# Shaping an antibody against a bacterial glyoxalase

The target is a bacterial glyoxalase: MTNRSAPPSSVIPVLRYPDIVAVAAWLKTAFGFRERLRIGGNHRIQMHASGGHLVLHQADIEPSRSVSIMIRTDRIDELFETAVSHGAVALQAPQTHMFGERQCTLQDPFGQVWNFTQTVEDVDPASWGGEAIEL

The starting antibody Fv is: VH: QVQLQESGPGLVKPSETLSLTCTVSGFSVSDYNLHWVRQAPGKGLEWLGVIGYGGKTNYNTPFTSRLTISVDTSKNQFSLKLSSVTAADTAVYYCARDRDAALDHWGQGTLVTVSS VL: EIVLTQSPDFQSVTPKEKVTITCRASQSVDIFLHWYQQKPDQSPKLLIKHVSKLESGIPSRFSGSGSGTDFTLTINSLEAEDAATYYCQQMFKLPFTFGQGTKLEIK

Predicted structure:
């Protein structure tokens, strides 16, 4: 059964910010996300985020630095350049890791940390010290 | 309480390097984008550049060859160096904090005069 | 580079009057348009961020409106202490830019 009022993803991050309208506008421009649904005017905004979904929730609280959101992309270098051109803080520039992912870390102007990852090679975990349990 | 304060020489000779430091309190320089803005006497505000936590900088186009912005996290400071100055670089220099994509706190400003 | 053009450059105003200052961007800045007040010999002070959000401690006589390329700062009942230069700023796209300023004086 589907409910068009709810995001269909199984895992839906709920991110709290003081000004979710400004955040939604920034995420649309910098990361290419899109608004899905607004609830209570400025109380909650649902977003499409690279094939997944998230919820922005209005709260008088700063984003936690102990949590980041990892988003898959096919165009990490272009995404990074665009986000920085709109004022994102580059915590880590794009780099390719021995485990076959090219990754960057960005902080949005409102304090939330985002990781972006692009698969560049299928790598055997054993070749870089990973231990496969149940792939 | 969030505070920013500029310091450095008020007089710089032509062709030399202008060097300023912004000391901050009430927040960590590693948590925010940090900007330099200047204002020539009787003129408007001119954005110079920004530095992010990862050390990535972006400079306004006219300054790309002369401007260096750096951060010292151990001292909770960030700095500006502008090389090869001329009289056109005489201005009040401000440091400012970027929060929520807006410059929410500014230093008091420091006048730098470029003169023989 | 996004150019911000303010109107008027200068305005002499009577206390209690409504004052309107405009800022026009050469291309869309979405909602990332801010207003600053600078009194003589002082640093700029953020009044309004993101078009219309009033900063804490700023009197409610100040308001902002607009979107995209056309923005307005309004002072609904001017006080003598509002004599200052006002700047709009975009922080949508690098390099960030300011308008040329609008100076308000009291008659």
């Amino acid at each position: 059964m589907t409910n068009r009022s709810a995001p269909p993803s199984s895992v839906i991050p709920v991110l709290r910010y003081p000004d979710i309208v400004a955040v939604a506008a920034w995420l649309k421009t910098a990361f290419g996300f899109r608004e899905r649904l607004r609830i209570g005017g400025n109380h909650r905004i649902q977003m499409h985020a690279s094939g997944g979904h998230l919820v922005l929730h209005q709260a008088d609280i700063e984003p936690s630095r102990s949590v980041s959101i990892m988003i898959r992309t096919d165009r990490i270098d272009e995404l990074f350049e665009t986000a920085v051109s709109h004022g994102a803080v580059a915590l880590q520039a794009p780099q390719t890791h021995m485990f076959g992912e090219r990754q960057c870390t960005l902080q949005d102007p409102f304090g939330q940390v985002w990781n972006f990852t692009q698969t560049v090679e299928d790598v055997d975990p054993a070749s870089w010290g990973g231990e496969a349990i149940e792939l | 309480q969030v505070q920013l304060q500029e310091s450095g020489p008020g007089l710089v000779k032509p062709s030399e390097t202008l060097s300023l430091t912004c000391t901050v309190s009430g927040f960590s320089v590693s948590d925010y984008n940090l900007h330099w803005v200047r204002q020539a006497p009787g003129k408007g505000l001119e954005w110079l550049g920004v530095i992010g936590y990862g050390g990535k900088t972006n400079y306004n186009t006219p300054f790309t060859s002369r401007l260096t912005i750096s951060v010292d996290t151990s001292k909770n400071q960030f700095s500006l160096k502008l090389s090869s100055v001329t009289a056109a670089d005489t201005a009040v220099y401000y440091c400012a904090r970027d929060r929520d994509a807006a410059l929410d706190h500014w230093g008091q400003g420091t006048l730098v005069t470029v003169s023989s | 580079e996004i150019v911000l053009t303010q109107s008027p450059d200068f305005q002499s105003v009577t206390p209690k009057e409504k004052v309107t200052i405009t800022c026009r961007a050469s291309q869309s800045v979405d909602i990332f348009l801010h207003w600053y007040q600078q009194k003589p010999d002082q640093s700029p002070k953020l009044l309004i961020k993101h078009v219309s959000k009033l900063e804490s401690g700023i009197p409610s006589r100040f308001s902002g409106s607009g979107s995209g390329t056309d923005f307005t700062l309004t002072i609904n009942s001017l006080e003598a202490e509002d004599a200052a230069t006002y700047y709009c700023q975009q922080m949508f796209k690098l390099p960030f830019t300011f308008g040329q300023g609008t100076k308000l004086e009291i008659k």

All structures and binding effects here come from computation, not measurement.

## The light chain's third loop

Round one puts glutamate in place of L:Lys93, which rests against the target's His86. (H: and L: mark the heavy and light chains, target residues have no prefix, and each chain is numbered sequentially.) Think of this swap as a predicted downgrade to binding. No reliable bound structure emerges to explain why, though reversing the charge may matter. The starting design remains the template, the best design so far, on which the next round builds.

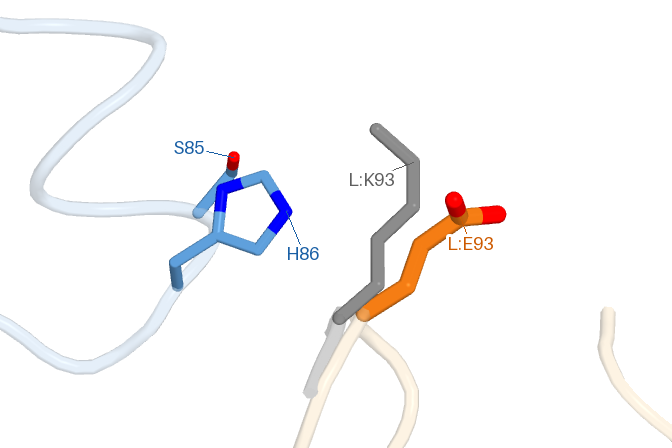
Glutamate in place of L:Lys93, overlaid on the template's pose near Ser85 and His86, with the old side chain gray, the new one orange and target residues blue. In every panel, a dashed line is a polar contact in that particular model; some don't hold up in repeat predictions, and the text doesn't count them.

## The heavy chain's salt bridges

Round two puts serine in place of H:Asp31 and asparagine in place of H:Arg99. The old residues form salt bridges with Arg65 and Glu62, respectively. With the template as the baseline, the pair lowers predicted affinity. The variant's placement is uncertain, but neutral side chains cannot keep either charge pairing, a plausible cost.

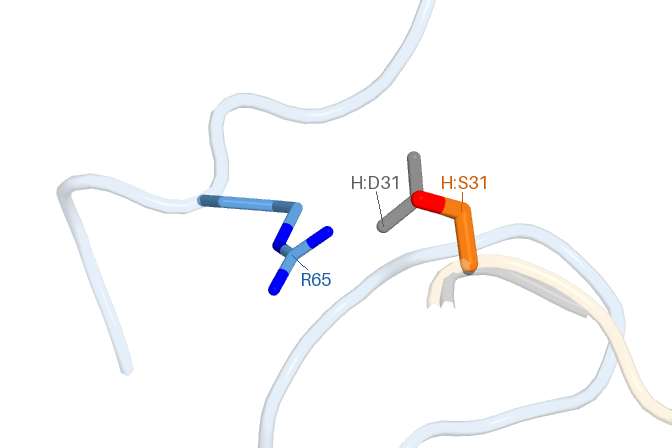
Serine in place of H:Asp31, overlaid on the template's pose beside Arg65.

## Around Phe110

Round three tries leucine in place of L:Phe32 and tyrosine in place of L:Phe92. The first ring lies against Ala25, Trp26 and Phe110. The second meets Thr29 and His86, and its backbone hydrogen-bonds to His86. The combination appears detrimental to modelled binding, and yields no dependable structure. Leucine may cover less of the nonpolar patch, or tyrosine's hydroxyl may fit poorly.

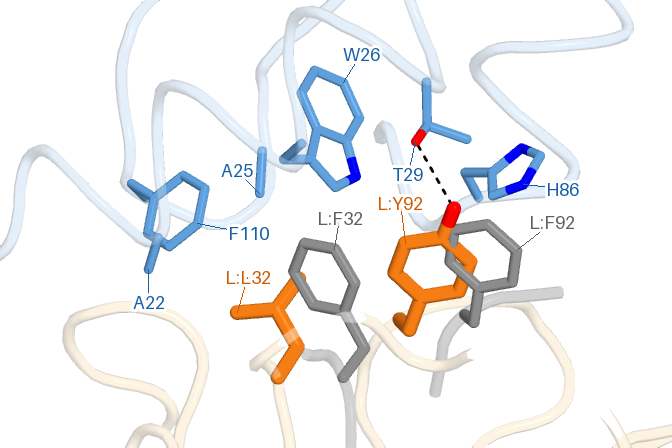
Leucine in place of L:Phe32 and tyrosine in place of L:Phe92, near Ala25, Trp26, Thr29, His86 and Phe110.

Round four puts tryptophan in place of H:Asp100, which also contacts Phe110. In this variant, predicted recognition of the target is poorer than in the template. The new contacts are unresolved, but the large ring may need more room than this spot offers.

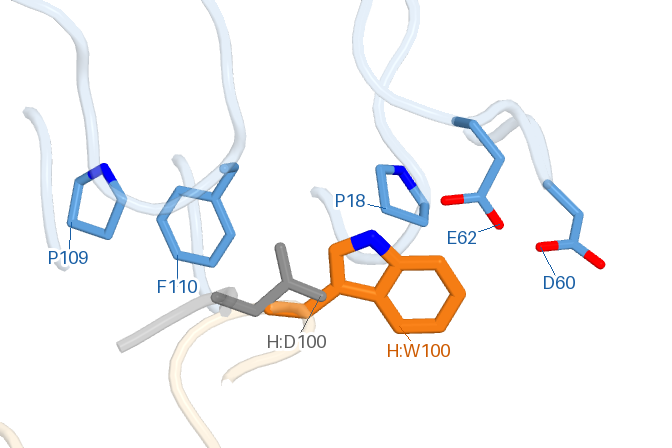
Tryptophan in place of H:Asp100, near Pro18, Asp60, Glu62, Pro109 and Phe110.

## From Ser85 to Leu91

Round five combines phenylalanine in place of H:Gly54, which grazes Leu91, with aspartate in place of L:Leu94, which leans on Ser85 and shares a backbone hydrogen bond with it. With these swaps, the binder is expected to grip the target worse. No trustworthy pose shows whether added bulk, a new charge or something else is responsible.

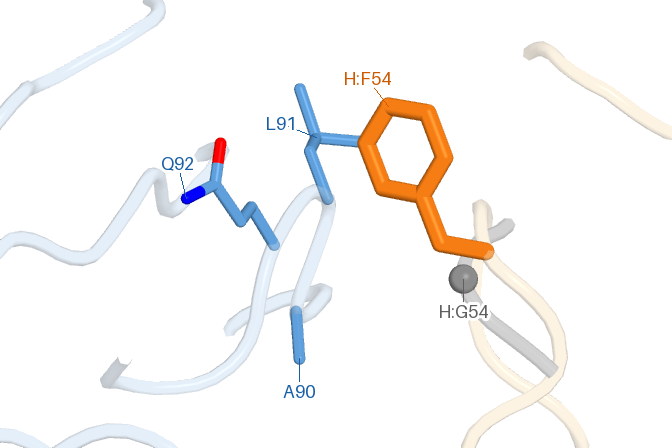
Phenylalanine in place of H:Gly54, overlaid on the template's pose near Ala90, Leu91 and Gln92.

## Asp19 and the neighboring helix

Round six puts valine in place of L:Lys53, the salt-bridge partner of Asp19. Think of it as a step down in computed binding. The bound arrangement is unclear, but valine has neither the reach nor the charge to keep that bridge, which probably explains the drop.

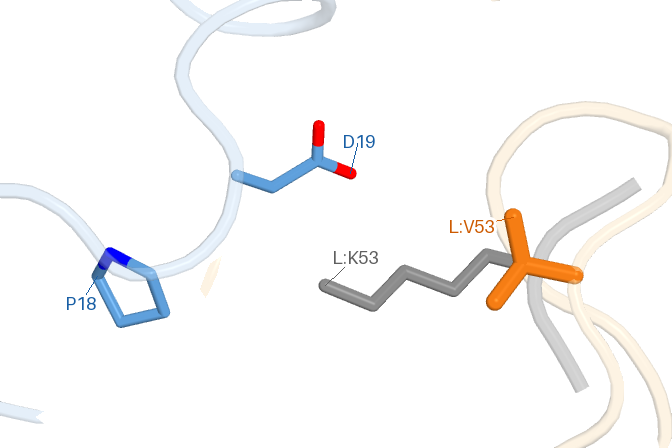
Valine in place of L:Lys53, beside Pro18 and Asp19.

Round seven brings threonine in place of L:Ile31 and aspartate in place of L:Phe32. The isoleucine covers Val21, Ala22 and Ala25, and the phenylalanine covers Ala25, Trp26 and Phe110. Against the template, the pair reduces predicted affinity, with no settled pose. Polar groups likely suit this greasy surface poorly, since they would shed water without gaining good partners.

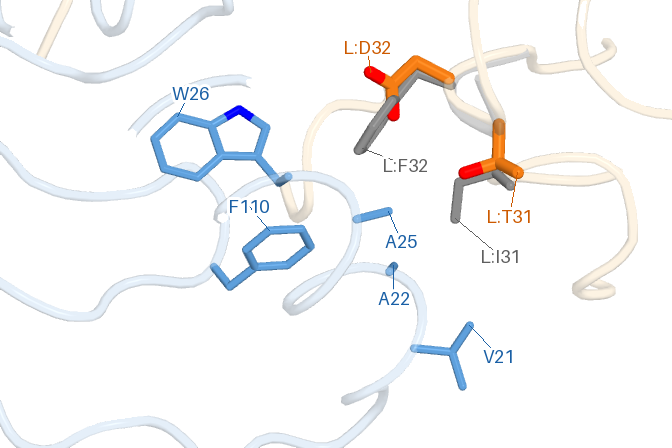
Threonine in place of L:Ile31 and aspartate in place of L:Phe32, overlaid on the template's pose near Val21, Ala22, Ala25, Trp26 and Phe110.

## Beside His86

Round eight tries tyrosine in place of L:Lys93, next to His86. The swap appears harmful to predicted binding, and the variant cannot be placed reliably. With both an acid and an aromatic falling short, lysine's positive charge or flexibility may be what counts.

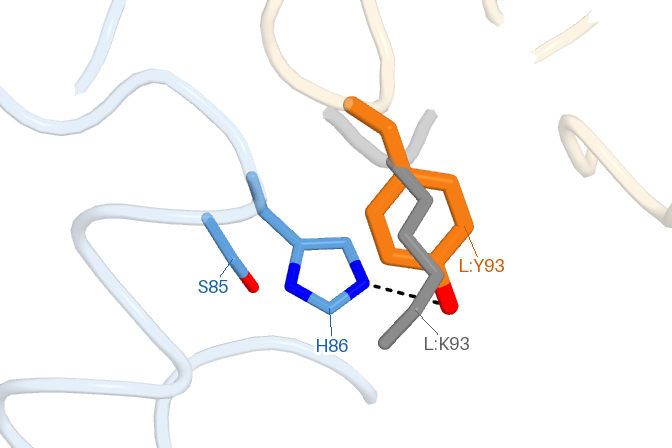
Tyrosine in place of L:Lys93, near Ser85 and His86.

## The heavy chain's second and third loops

Round nine puts arginine in place of H:Lys56, which rests on Ala90, and glutamine in place of H:Asp98, which has no consistent target contact. In this variant, predicted recognition is greatly improved, and it becomes the template.

H:Arg56 stays against Ala90 and hydrogen-bonds to its backbone, while H:Gln98 bonds to the backbone of Pro109. Nearby, H:Ala101 gains a backbone-to-backbone hydrogen bond with Pro109, H:Arg99 presses against Glu62, and H:Asp100 meets Pro18. Glutamine can donate a hydrogen bond to a backbone carbonyl, which charged aspartate cannot, and this may help seat the loop. This round alone cannot divide the credit between the swaps.

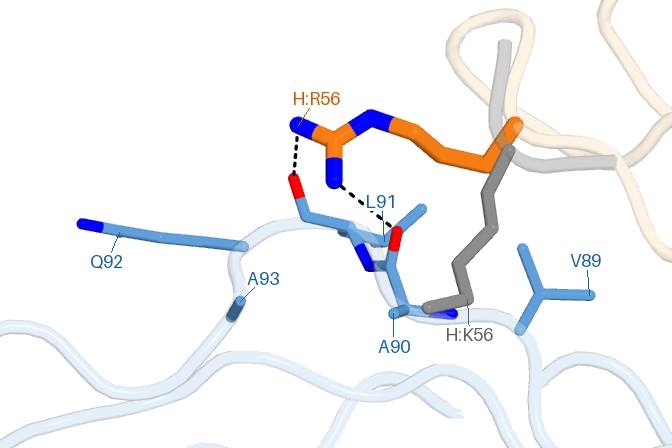
Arginine in place of H:Lys56, with the old binder overlaid on the new pose near Val89 through Ala93.

## Near Val89 and Thr29

Round ten puts glutamine in place of both H:Gly52, which brushes Val89, and L:Phe92, which lies against Thr29 and His86. With both swaps, the binder is predicted to grip far worse than the new template. Without a credible structure, crowding at the glycine site and loss of the ring's packing both remain possible causes.

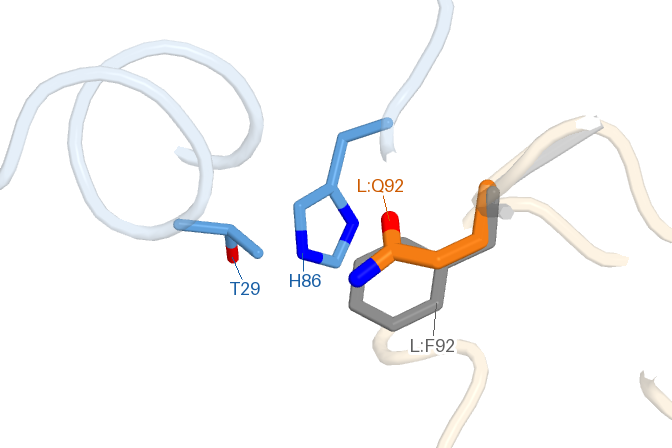
Glutamine in place of L:Phe92, near Thr29 and His86.

Round eleven tries tyrosine in place of L:Asp30, which only skims Ala25 and Thr29. Think of this as a large downgrade to predicted binding. Such faint contacts do not explain the loss, and no clear pose emerges. Perhaps the ring crowds the helix, or the aspartate supports its own loop.

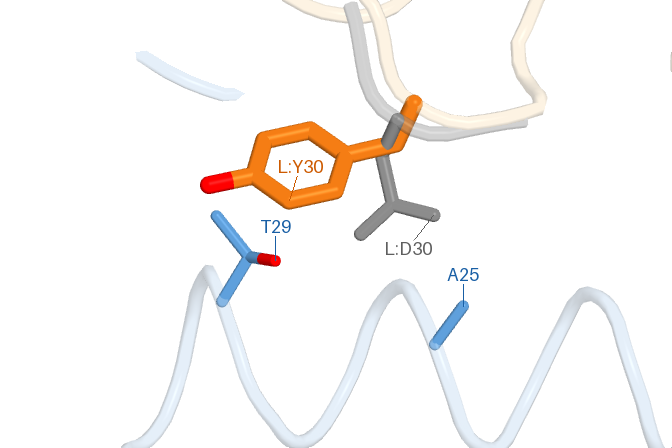
Tyrosine in place of L:Asp30, near Ala25 and Thr29.

## Facing Pro18 and Glu62

Round twelve puts asparagine in place of H:Asp100, now against Pro18, and valine in place of H:Ala102, which makes no lasting target contact. With the template as the baseline, the pair raises predicted affinity, and both swaps carry forward.

H:Asn100 still meets Pro18, H:Val102 remains without a steady partner, and H:Arg56 picks up Val89. These small shifts hardly explain the gain. Removing a charge beside a nonpolar surface may help, or valine may brace the loop.

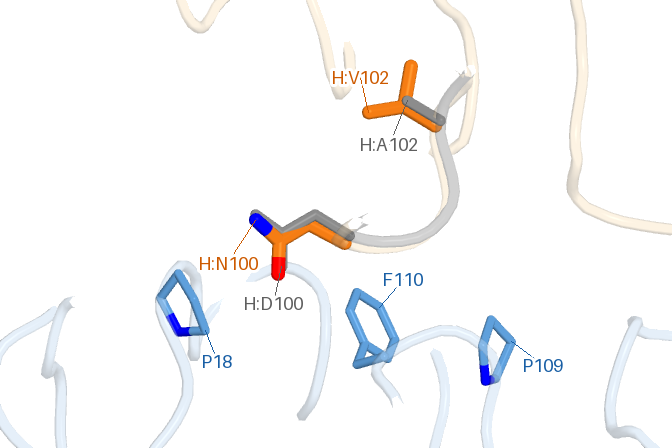
Asparagine in place of H:Asp100 and valine in place of H:Ala102, with Pro18, Pro109 and Phe110.

Round thirteen combines tyrosine in place of H:Arg99, which now bridges to both Asp60 and Glu62, with histidine in place of L:Phe92, against Thr29 and His86. In this variant, modelled recognition is poorer than in the template.

The histidine keeps both neighbors, but the tyrosine merely rests on Glu62. H:Asn100 gains Phe110, while H:Ser30 loses its backbone hydrogen bond to Arg65, and H:Arg56 loses its Val89 contact and its hydrogen bond to Ala90. The missing salt bridges are a likely cost, though neither swap is tested alone.

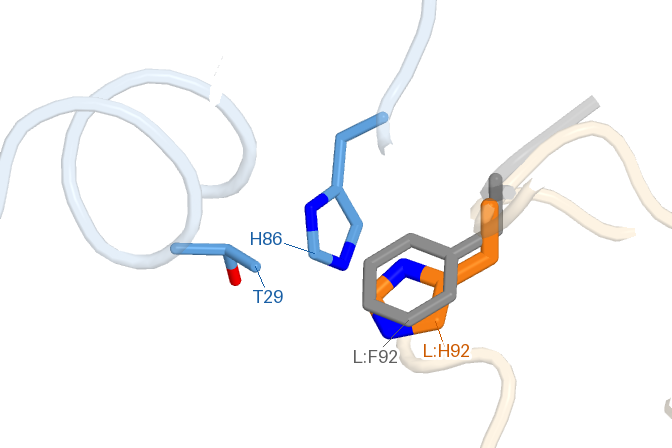
Histidine in place of L:Phe92, near Thr29 and His86.

## Along the Ala90 strand

Round fourteen restores lysine in place of H:Arg56, which touches Val89 and Ala90 and hydrogen-bonds to the latter's backbone. The swap appears beneficial to predicted binding and joins the template.

Lysine gives up that bond and lies along Ala90 and Leu91. Elsewhere, hydrogen bonds form from H:Asn33 and the backbone of H:Tyr53 to Gln107, and from H:Tyr53 to the backbone of Gly111. The slimmer side chain may let its neighbors settle closer. This also suggests that H:Gln98 drives the gain in round nine, although the surrounding sequence now differs.

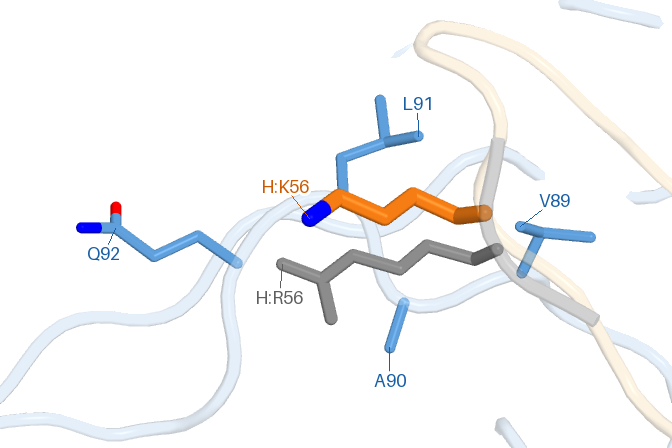
Lysine in place of H:Arg56, near Val89, Ala90, Leu91 and Gln92.

Round fifteen puts aspartate in place of H:Gly55, which has no regular contact with the target. With this swap, the binder is expected to grip about the same, so the template stays. The aspartate finds no partner on the target either, and probably faces water.

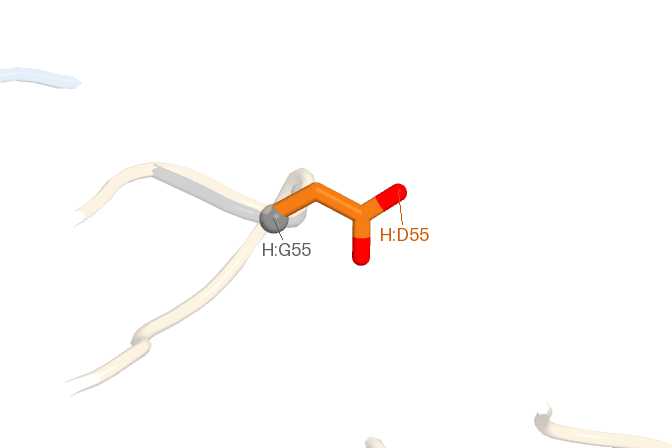
Aspartate in place of H:Gly55, with no target residue close enough to draw.

## The Asp60 and Glu62 pair

Round sixteen tries lysine in place of H:Arg99, the salt-bridge partner of Asp60 and Glu62. Think of this swap as a major downgrade to computed binding.

Lysine only grazes Glu62. H:Asn33 loses its hydrogen bond to Gln107, and H:Tyr53 loses both its bond and its packing with Gly111. Positive charge alone seems insufficient: arginine's longer reach and forked tip probably let it hold both acids and steady the wider interface.

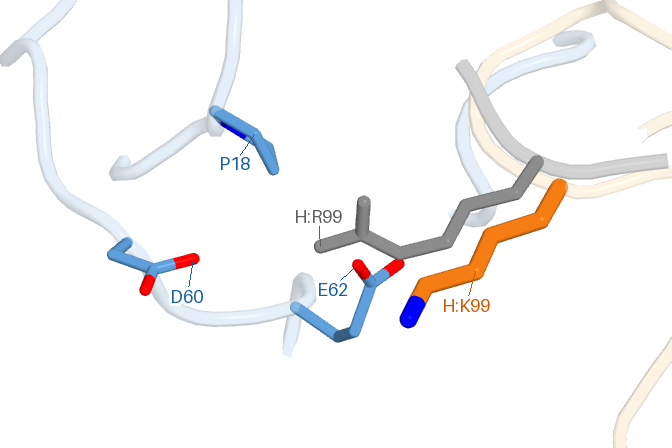
Lysine in place of H:Arg99, near Pro18, Asp60 and Glu62.

## The whole interface

The best design comes from round fourteen and is predicted to bind far better than the start. It carries glutamine in place of H:Asp98, asparagine in place of H:Asp100 and valine in place of H:Ala102.

Its sequence is: VH: QVQLQESGPGLVKPSETLSLTCTVSGFSVSDYNLHWVRQAPGKGLEWLGVIGYGGKTNYNTPFTSRLTISVDTSKNQFSLKLSSVTAADTAVYYCARQRNAVLDHWGQGTLVTVSS VL: EIVLTQSPDFQSVTPKEKVTITCRASQSVDIFLHWYQQKPDQSPKLLIKHVSKLESGIPSRFSGSGSGTDFTLTINSLEAEDAATYYCQQMFKLPFTFGQGTKLEIK

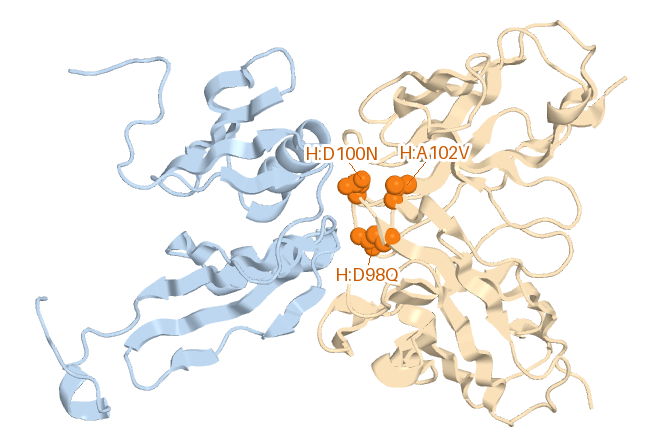
The final complex, with the target pale blue, the binder pale orange and side chains that differ from the start as orange spheres.

## What this target wants

The predictions favor nonpolar side chains against the target's helices: L:Ile31 and L:Phe32 over the Ala22, Ala25 and Trp26 patch, L:Phe92 at Thr29 and His86, and L:Leu94 at Ser85. The swaps supporting this all come in pairs, so each position's share is uncertain. Matched charges are also favored, especially arginine at H:99 for Asp60 and Glu62, along with L:Lys53 for Asp19 and probably H:Asp31 for Arg65.

In the heavy chain's third loop, the preferred design has neutral amides at H:98 and H:100, facing the Pro109 backbone and Pro18, with valine at H:102. H:Tyr53 and H:Asn33 engage Gln107, and lysine is preferred to arginine at H:56.

The predictions argue against breaking the salt bridges, making the nonpolar contacts polar, or trading L:Lys93 for glutamate or tyrosine. They also discourage adding large rings at L:30 or H:100, even where the existing contact looks slight.